Designing a minibinder against a colicin D immunity protein domain

The target is a colicin D immunity protein domain-containing protein from Bacillales.

Target sequence: MDVNKYKKLMVDFLEEKMSADEFQTQYFKVFKGSDDIMGKPLFEILNGVFESADCYWHECLPGQETPFEISEQQLRKEINEALIKLNNLLNSR

Starting binder: SRLQTVLTKAAKLLGKPGKNESFIERARNVMGIPPEELLEAIKELRDAVSEVLEEEEIEDEIILRFLKRAYQILDNYANESVFEKYLQAASQ

Backbone model:
Amino acid sequence: MDVNKYKKLMVDFLEEKMSADEFQTQYFKVFKGSDDIMGKPLFEILNGVFESADCYWHECLPGQETPFEISEQQLRKEINEALIKLNNLLNSR
Amino acid sequence: SRLQTVLTKAAKLLGKPGKNESFIERARNVMGIPPEELLEAIKELRDAVSEVLEEEEIEDEIILRFLKRAYQILDNYANESVFEKYLQAASQ
């Protein structure tokens, strides 16, 4: 499977080449639309990103997060943390 | 009531802070059913939320907002490909 399709979306979002709404839409499409086979560590990272995107809501302001709605600021934090985990996983082999 | 039952189930599933376990693992633990039956249970809850939103006059804006968001979140997880990935990952 090509992990780079997920990594590119995360990087483009963090570099502000893609809006949070665009990231949410594209990540849903890629994650739901693929039949990728993933090991458990990779699934936990990429599914975690899916959960973060699913909880993102454009009307949720920083400081108003709930267990089920997060702001763009919180989404960026979670995607950055996920990217670090992903890079560590890919380097550790 | 139907509203209260649906609200309680959705709140238990969605109300946990943090992400120490995946949504699917949390749903499995909350619902207490085998993972191979979980997708249909998620679809049933999503549909129950939709029915309550359509049939009940919900005047509390916080409850209304929560149920609308619960529907969206459940609908994204009501997906064969997502559960197939989970089941494959869990088997390793």

Every structure and outcome here is a computed prediction, and none is a laboratory measurement.

Trial 1 changed V to N at position 82, in the binder's fifth helix, where the valine rested against the target's F31, K32 and F50. In short, the prediction was much worse binding. The variant had no reliable placement on the target. Asparagine probably failed because its amide needs hydrogen-bond partners, which the flanking phenylalanines could hardly supply.

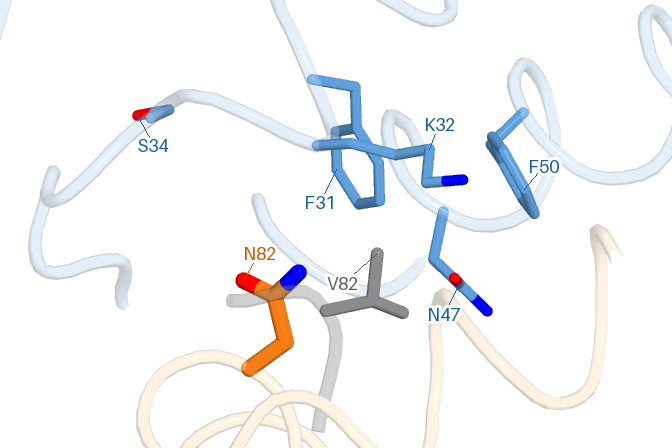
V to N at position 82 near the target's F31, K32 and F50, with the old side chain gray, the new one orange and target residues blue. Here and below, any dashes link polar atoms that lie close in one sampled model; the text goes by what most predictions agree on, which may be fewer bonds.

Trial 2 changed A to D at position 89, further along that helix, where the alanine lay against the target's K40 and F43. The mutation greatly weakened predicted binding, and again no dependable complex emerged. Despite the nearby lysine, pressing a carboxylate against an aromatic ring likely cost too much in lost hydration.

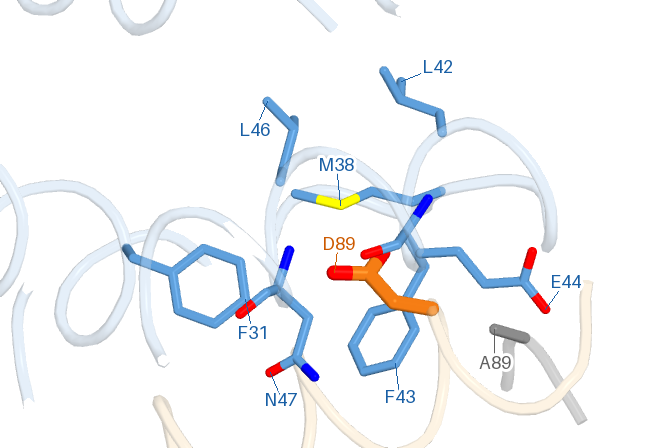
A to D at position 89, overlaid on the earlier design's pose, near the target's M38, F43 and N47.

Trial 3 combined V to F at position 6, P to V at position 34, F to E at position 66 and K to R at position 85. The binder's V6 and P34 had no lasting contacts, and its F66 touched the target's F68. Its K85 lay against the target's F31, M38 and F43 and hydrogen-bonded to F31 and S34. The variant was predicted to bind far more loosely. Its placement was uncertain, so the cause remained open, though a charge beside the target's F68 and a bulkier group in the lysine's niche were both plausible.

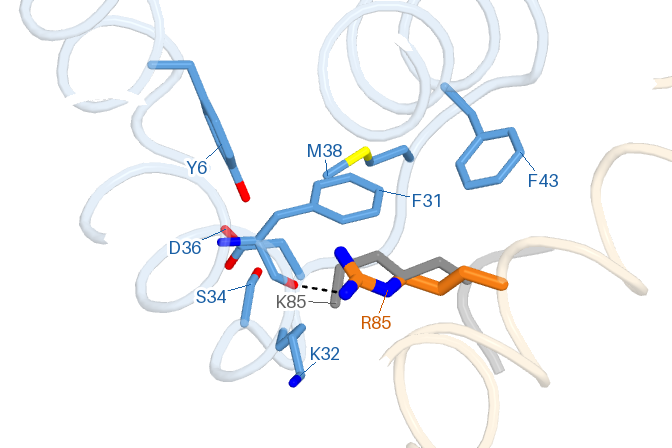
K to R at position 85, with the target's F31, S34, M38 and F43.

Trial 4 changed F to T at position 23, in the second helix. The phenylalanine lay against the target's E51 and hydrogen-bonded to it through the backbone. With this mutation applied, predicted binding went down sharply. Threonine kept the backbone bond and added another to E51, but the packing there disappeared, as did that of the binder's N76 on the target's F28. An extra hydrogen bond apparently could not replace the ring.

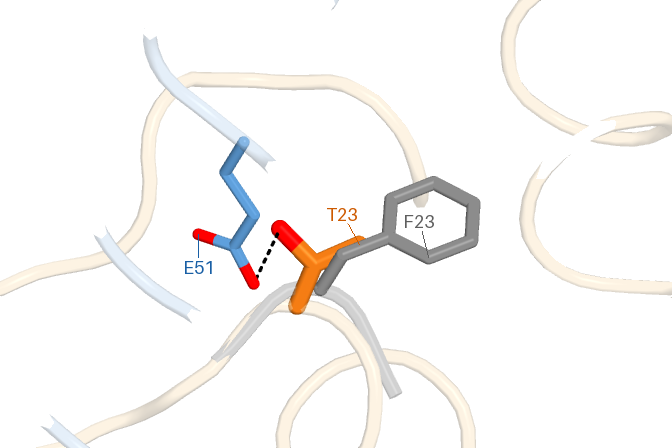
F to T at position 23, beside the target's E51.

Trial 5 made E to R at position 21, F to L at position 23, Q to S at position 72 and N to R at position 76. The binder's E21 grazed the target's E51, which F23 contacted closely, and Q72 grazed the target's D54 and W57. The binder's N76 sat against the target's F28 and hydrogen-bonded to K32 and D54. Modeled engagement of the target waned drastically, leaving no trustworthy pose. Arginine may have been too long for the asparagine's site, but no mutation could be blamed alone.

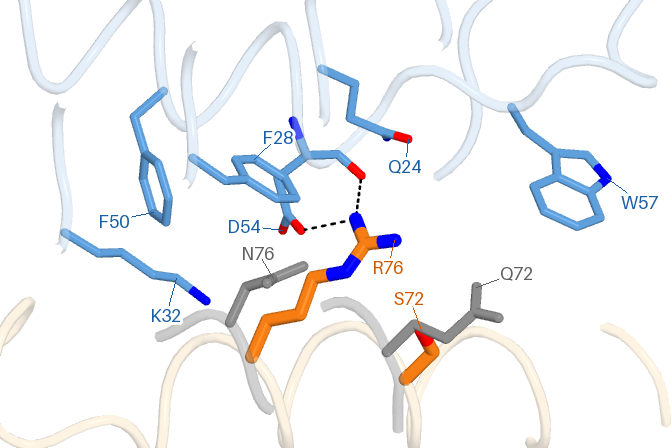
N to R at position 76 and Q to S at position 72, with the target's F28, K32, D54 and W57.

Trial 6 paired I to F at position 73, in the fourth helix, with N to D at position 79, in the following loop. The isoleucine touched the target's D54 and the asparagine its K32. When the pair was modeled, the complex was stabilized, and this design became the running best. The binder's F73 reached the target's C55 as well as D54, and D79 stayed against K32. A broader ring and a negative charge near a lysine could each have helped.

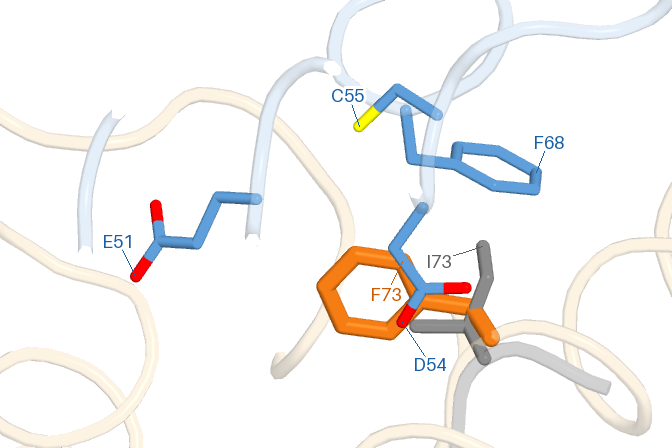
I to F at position 73, with the target's E51, D54, C55 and F68.

Trial 7 changed F to A at position 66, where the ring had leaned on the target's F68. The short version was better predicted binding, and the alanine was carried forward. It still touched F68, and now so did the binder's A11, while the binder's R65 and R69 gained hydrogen bonds to the target backbone at E59 and F68, respectively. Removing bulk probably let the target's ring settle closer to the binder.

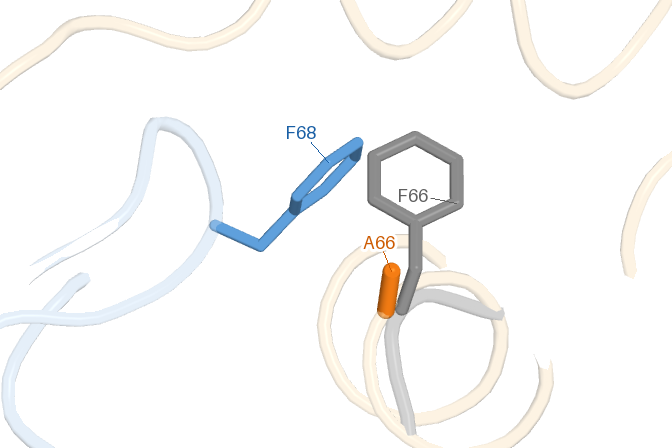
F to A at position 66, beside the target's F68.

Trial 8 changed F to L at position 73, which had covered the target's D54 and C55. This weakened predicted binding severely. Leucine touched D54 and F68 but not C55. The binder's R69 also lost packing on the target's F68 and E69, and Y77 lost its hydrogen bond to the target's N47. The flat ring seemed to seat the helix in a way that a branched side chain could not.

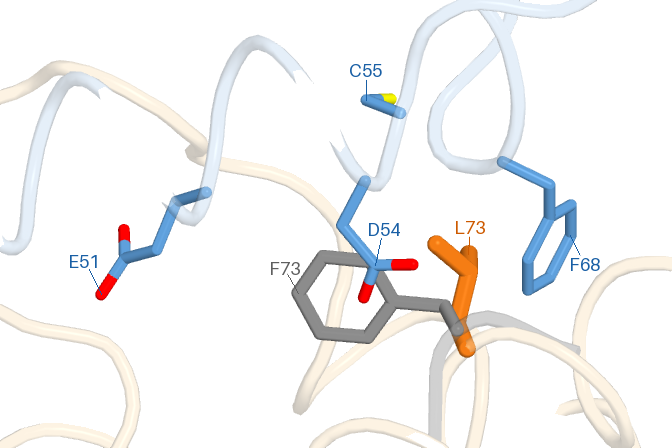
F to L at position 73, with the target's D54, C55 and F68.

Trial 9 introduced L to K at position 14, F to R at position 23, I to V at position 24 and Q to E at position 92. The binder's L14 touched the target's F68 and its F23 the target's E51, while I24 and Q92 made only glancing contacts. The variant was expected to bind much more loosely than the running best. The new K14 and R23 formed salt bridges with the target's D54 and E51, but the binder's A66 and R69 came away from F68. Exposed charge pairs may have been poor compensation for lost packing.

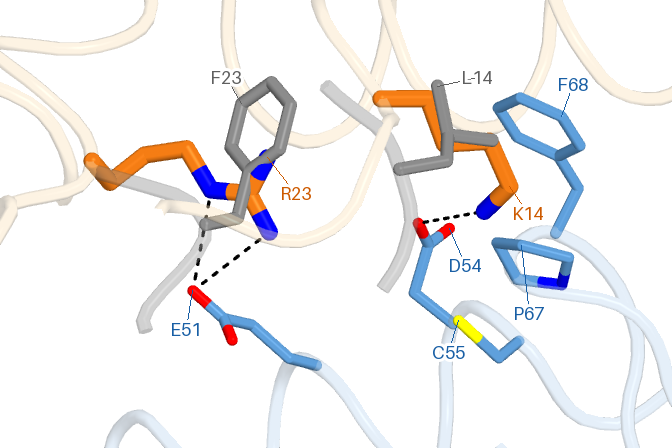
L to K at position 14 and F to R at position 23, with the target's E51, D54 and F68.

Trial 10 made K to S at position 16, R to L at position 69 and S to G at position 81. The binder's K16 brushed the target's P67, and its S81 hydrogen-bonded to the backbone of K32. Its R69 lay against the target's W57, F68 and E69 and hydrogen-bonded to the backbone at D54, C55 and F68. With these applied, predicted binding fell steeply. Leucine still touched W57 and E69, but neither it nor glycine kept the hydrogen bonds, a likely source of the loss.

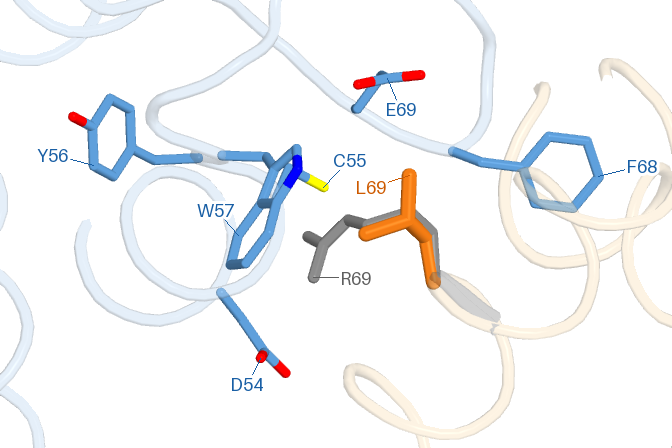
R to L at position 69, with the target's D54, C55, W57, F68 and E69.

Trial 11 made L to Y at position 7 and L to I at position 13, both in the first helix, and I to V at position 33, in a loop. Only L7 reached the target, just brushing F68. Predicted engagement intensified, and all three mutations entered the running best. The tyrosine rested on F68, and the binder's I24 gained a backbone hydrogen bond to the target's E51. The aromatic contact may have helped, although the other two mutations could have acted through the binder's fold.

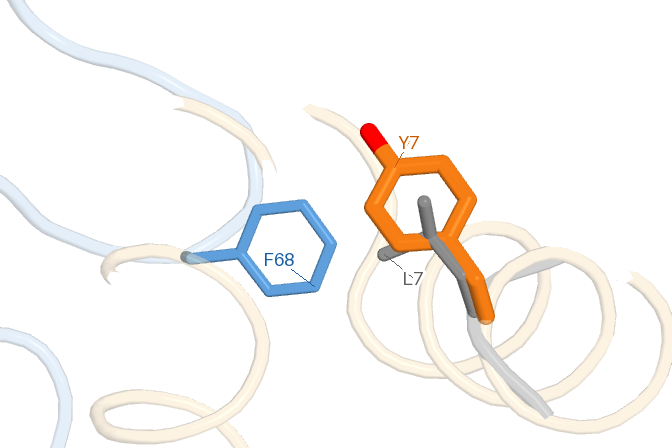
L to Y at position 7, beside the target's F68.

Trial 12 paired R to E at position 69 with Q to E at position 92. The arginine hydrogen-bonded to the target backbone at D54 and C55 and lay against W57, F68 and E69, while the glutamine bonded to the backbone of M38 and touched G39. In the model, the complex was strongly destabilized. Those hydrogen bonds vanished, and the binder's new glutamate at 69 sat close to the target's own E69. Repulsion in this acidic patch was a likely contributor.

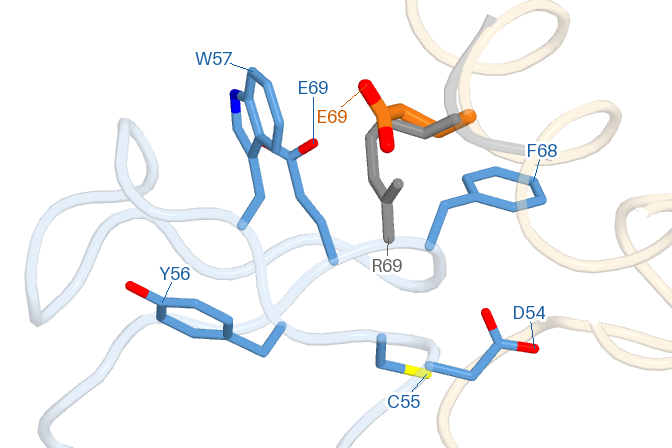
R to E at position 69, with the target's D54, C55, W57 and E69.

Trial 13 combined Y to W at position 7, A to I at position 11, G to Y at position 15 and I to Y at position 24. The binder's Y7 and A11 touched the target's F68, G15 skimmed P67, and the backbone of I24 bonded to E51. In brief, predicted binding was far worse. The new I11 touched F68 and Y15 touched P67, but W7 and Y24 made no lasting contact, and the binder's R69 left F68. So much added bulk may have displaced the helices.

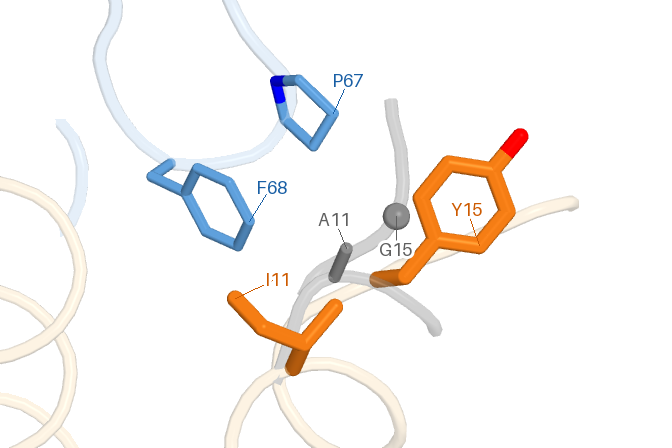
A to I at position 11 and G to Y at position 15, with the target's P67 and F68.

Trial 14 made L to G at position 14, R to K at position 65, A to K at position 66 and Y to F at position 77. The binder's L14 and A66 touched the target's F68, and R65 bonded to the backbone of E59 and formed a salt bridge with E69. The binder's Y77 lay against the target's F50 and E51 and hydrogen-bonded to N47 and E51. The set weakened predicted binding. F77 kept the packing but, lacking a hydroxyl, lost the hydrogen bonds. K65 lost the salt bridge, and G14 and K66 largely gave up F68. Any of these losses could have mattered.

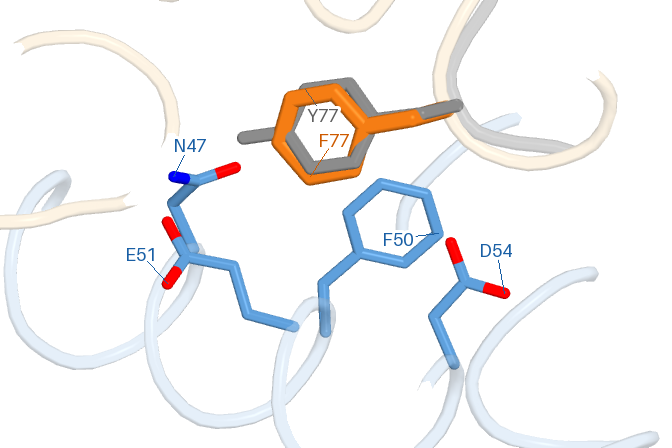
Y to F at position 77, with the target's N47, F50 and E51.

Trial 15 made V to I at position 33, A to F at position 66 and F to I at position 73, restoring starting residues. The binder's V33 had no lasting contact, A66 touched the target's F68, and F73 covered D54 and C55. The variant was predicted to bind far more loosely. Isoleucine missed C55, and although F66 touched F68, the binder's Y7 and A11 no longer did. This fitted the earlier inference that position 66 should be small and position 73 aromatic.

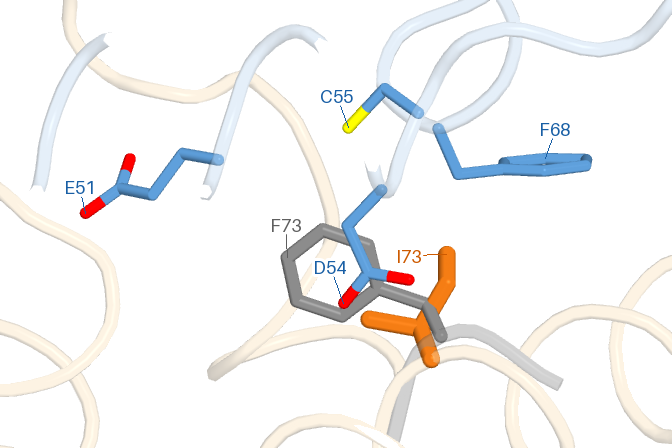
F to I at position 73, with the target's D54, C55 and F68.

Trial 16 introduced Q to R at position 4, P to L at position 17, Q to E at position 72 and E to R at position 84. The binder's P17 lay against the target's T66, P67 and I70, Q72 grazed D54 and W57, and Q4 and E84 had no lasting contacts. With these applied, predicted binding went up, and all four were kept. The new R84 formed a salt bridge with the target's D35. The first helix appeared to shift: L17 lay clear of the target, the binder's Y7, A11 and L14 left F68, and its R2 reached the target's E51 and C55. The salt bridge, the shift or both could explain the gain.

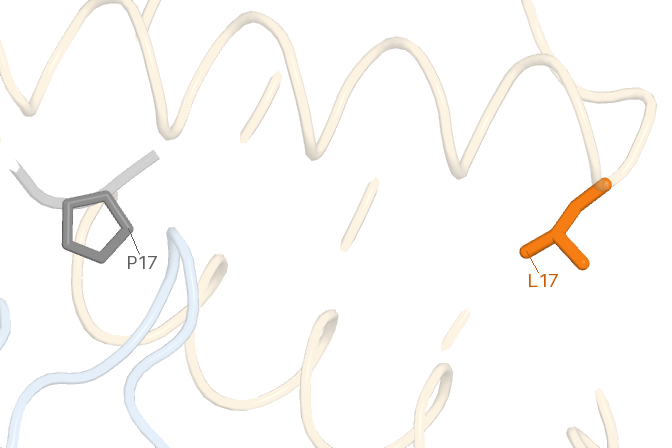
P to L at position 17, with the old binder overlaid on the new pose and no target residue near enough to draw.

Trial 17 paired I to Q at position 13 with N to D at position 76. The isoleucine by then rested on the target's F68, and the asparagine touched F28 and hydrogen-bonded to K32 and D54. Computed engagement waned markedly. Glutamine lost F68, and aspartate formed a salt bridge with K32 but sat beside the like-charged D54. A neutral amide, which both donates and accepts hydrogen bonds, probably suited these oppositely charged neighbors better.

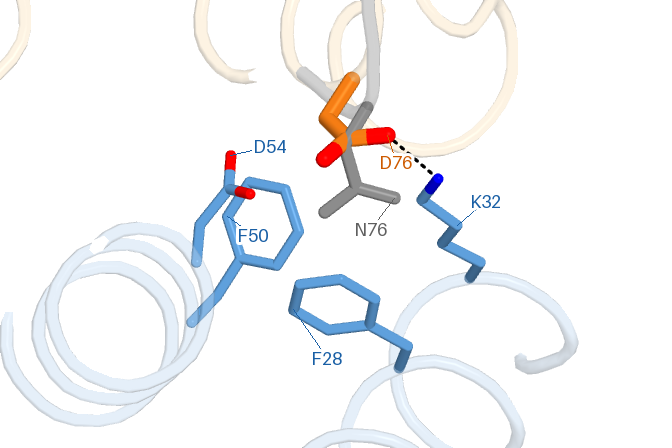
N to D at position 76, with the target's F28, K32 and D54.

The best design overall came from trial 16 and carried the mutations of trials 6, 7, 11 and 16. It was predicted to bind far better than the starting binder, with a confidently modeled interface.

Final binder: SRLRTVYTKAAKILGKLGKNESFIERARNVMGVPPEELLEAIKELRDAVSEVLEEEEIEDEIILRALKRAYEFLDNYADESVFRKYLQAASQ

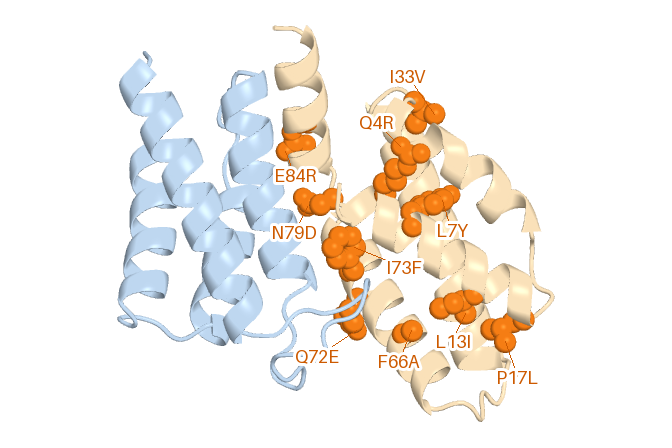
The whole final complex, with the target pale blue, the binder pale orange and side chains that differ from the start as orange spheres.

The predictions favored a binder whose fourth and fifth helices carried most of the interface. Single mutations gave the clearest guidance: nonpolar V82 against the target's F31 and F50, small uncharged A89 against F43, aromatic F73 over D54 and C55, and small A66 beside F68, which the binder's first helix also helped to cover. Phenylalanine was preferred at position 23 too, though it made no steady contact in the final complex.

Less directly, from combined mutations and modeled contacts, the predictions favored arginines at binder positions 65 and 69 near the target's E59 and E69, neutral N76 between K32 and D54, and the hydroxyl of Y77 toward N47 and E51. They also supported S81 and K85 bonding to the target backbone from F31 to S34, and R84 opposite D35. They disfavored polar groups at the aromatic patches around positions 82 and 89, bulk at 66, acidic residues at 69 or 76, and new polar contacts gained at the expense of close packing.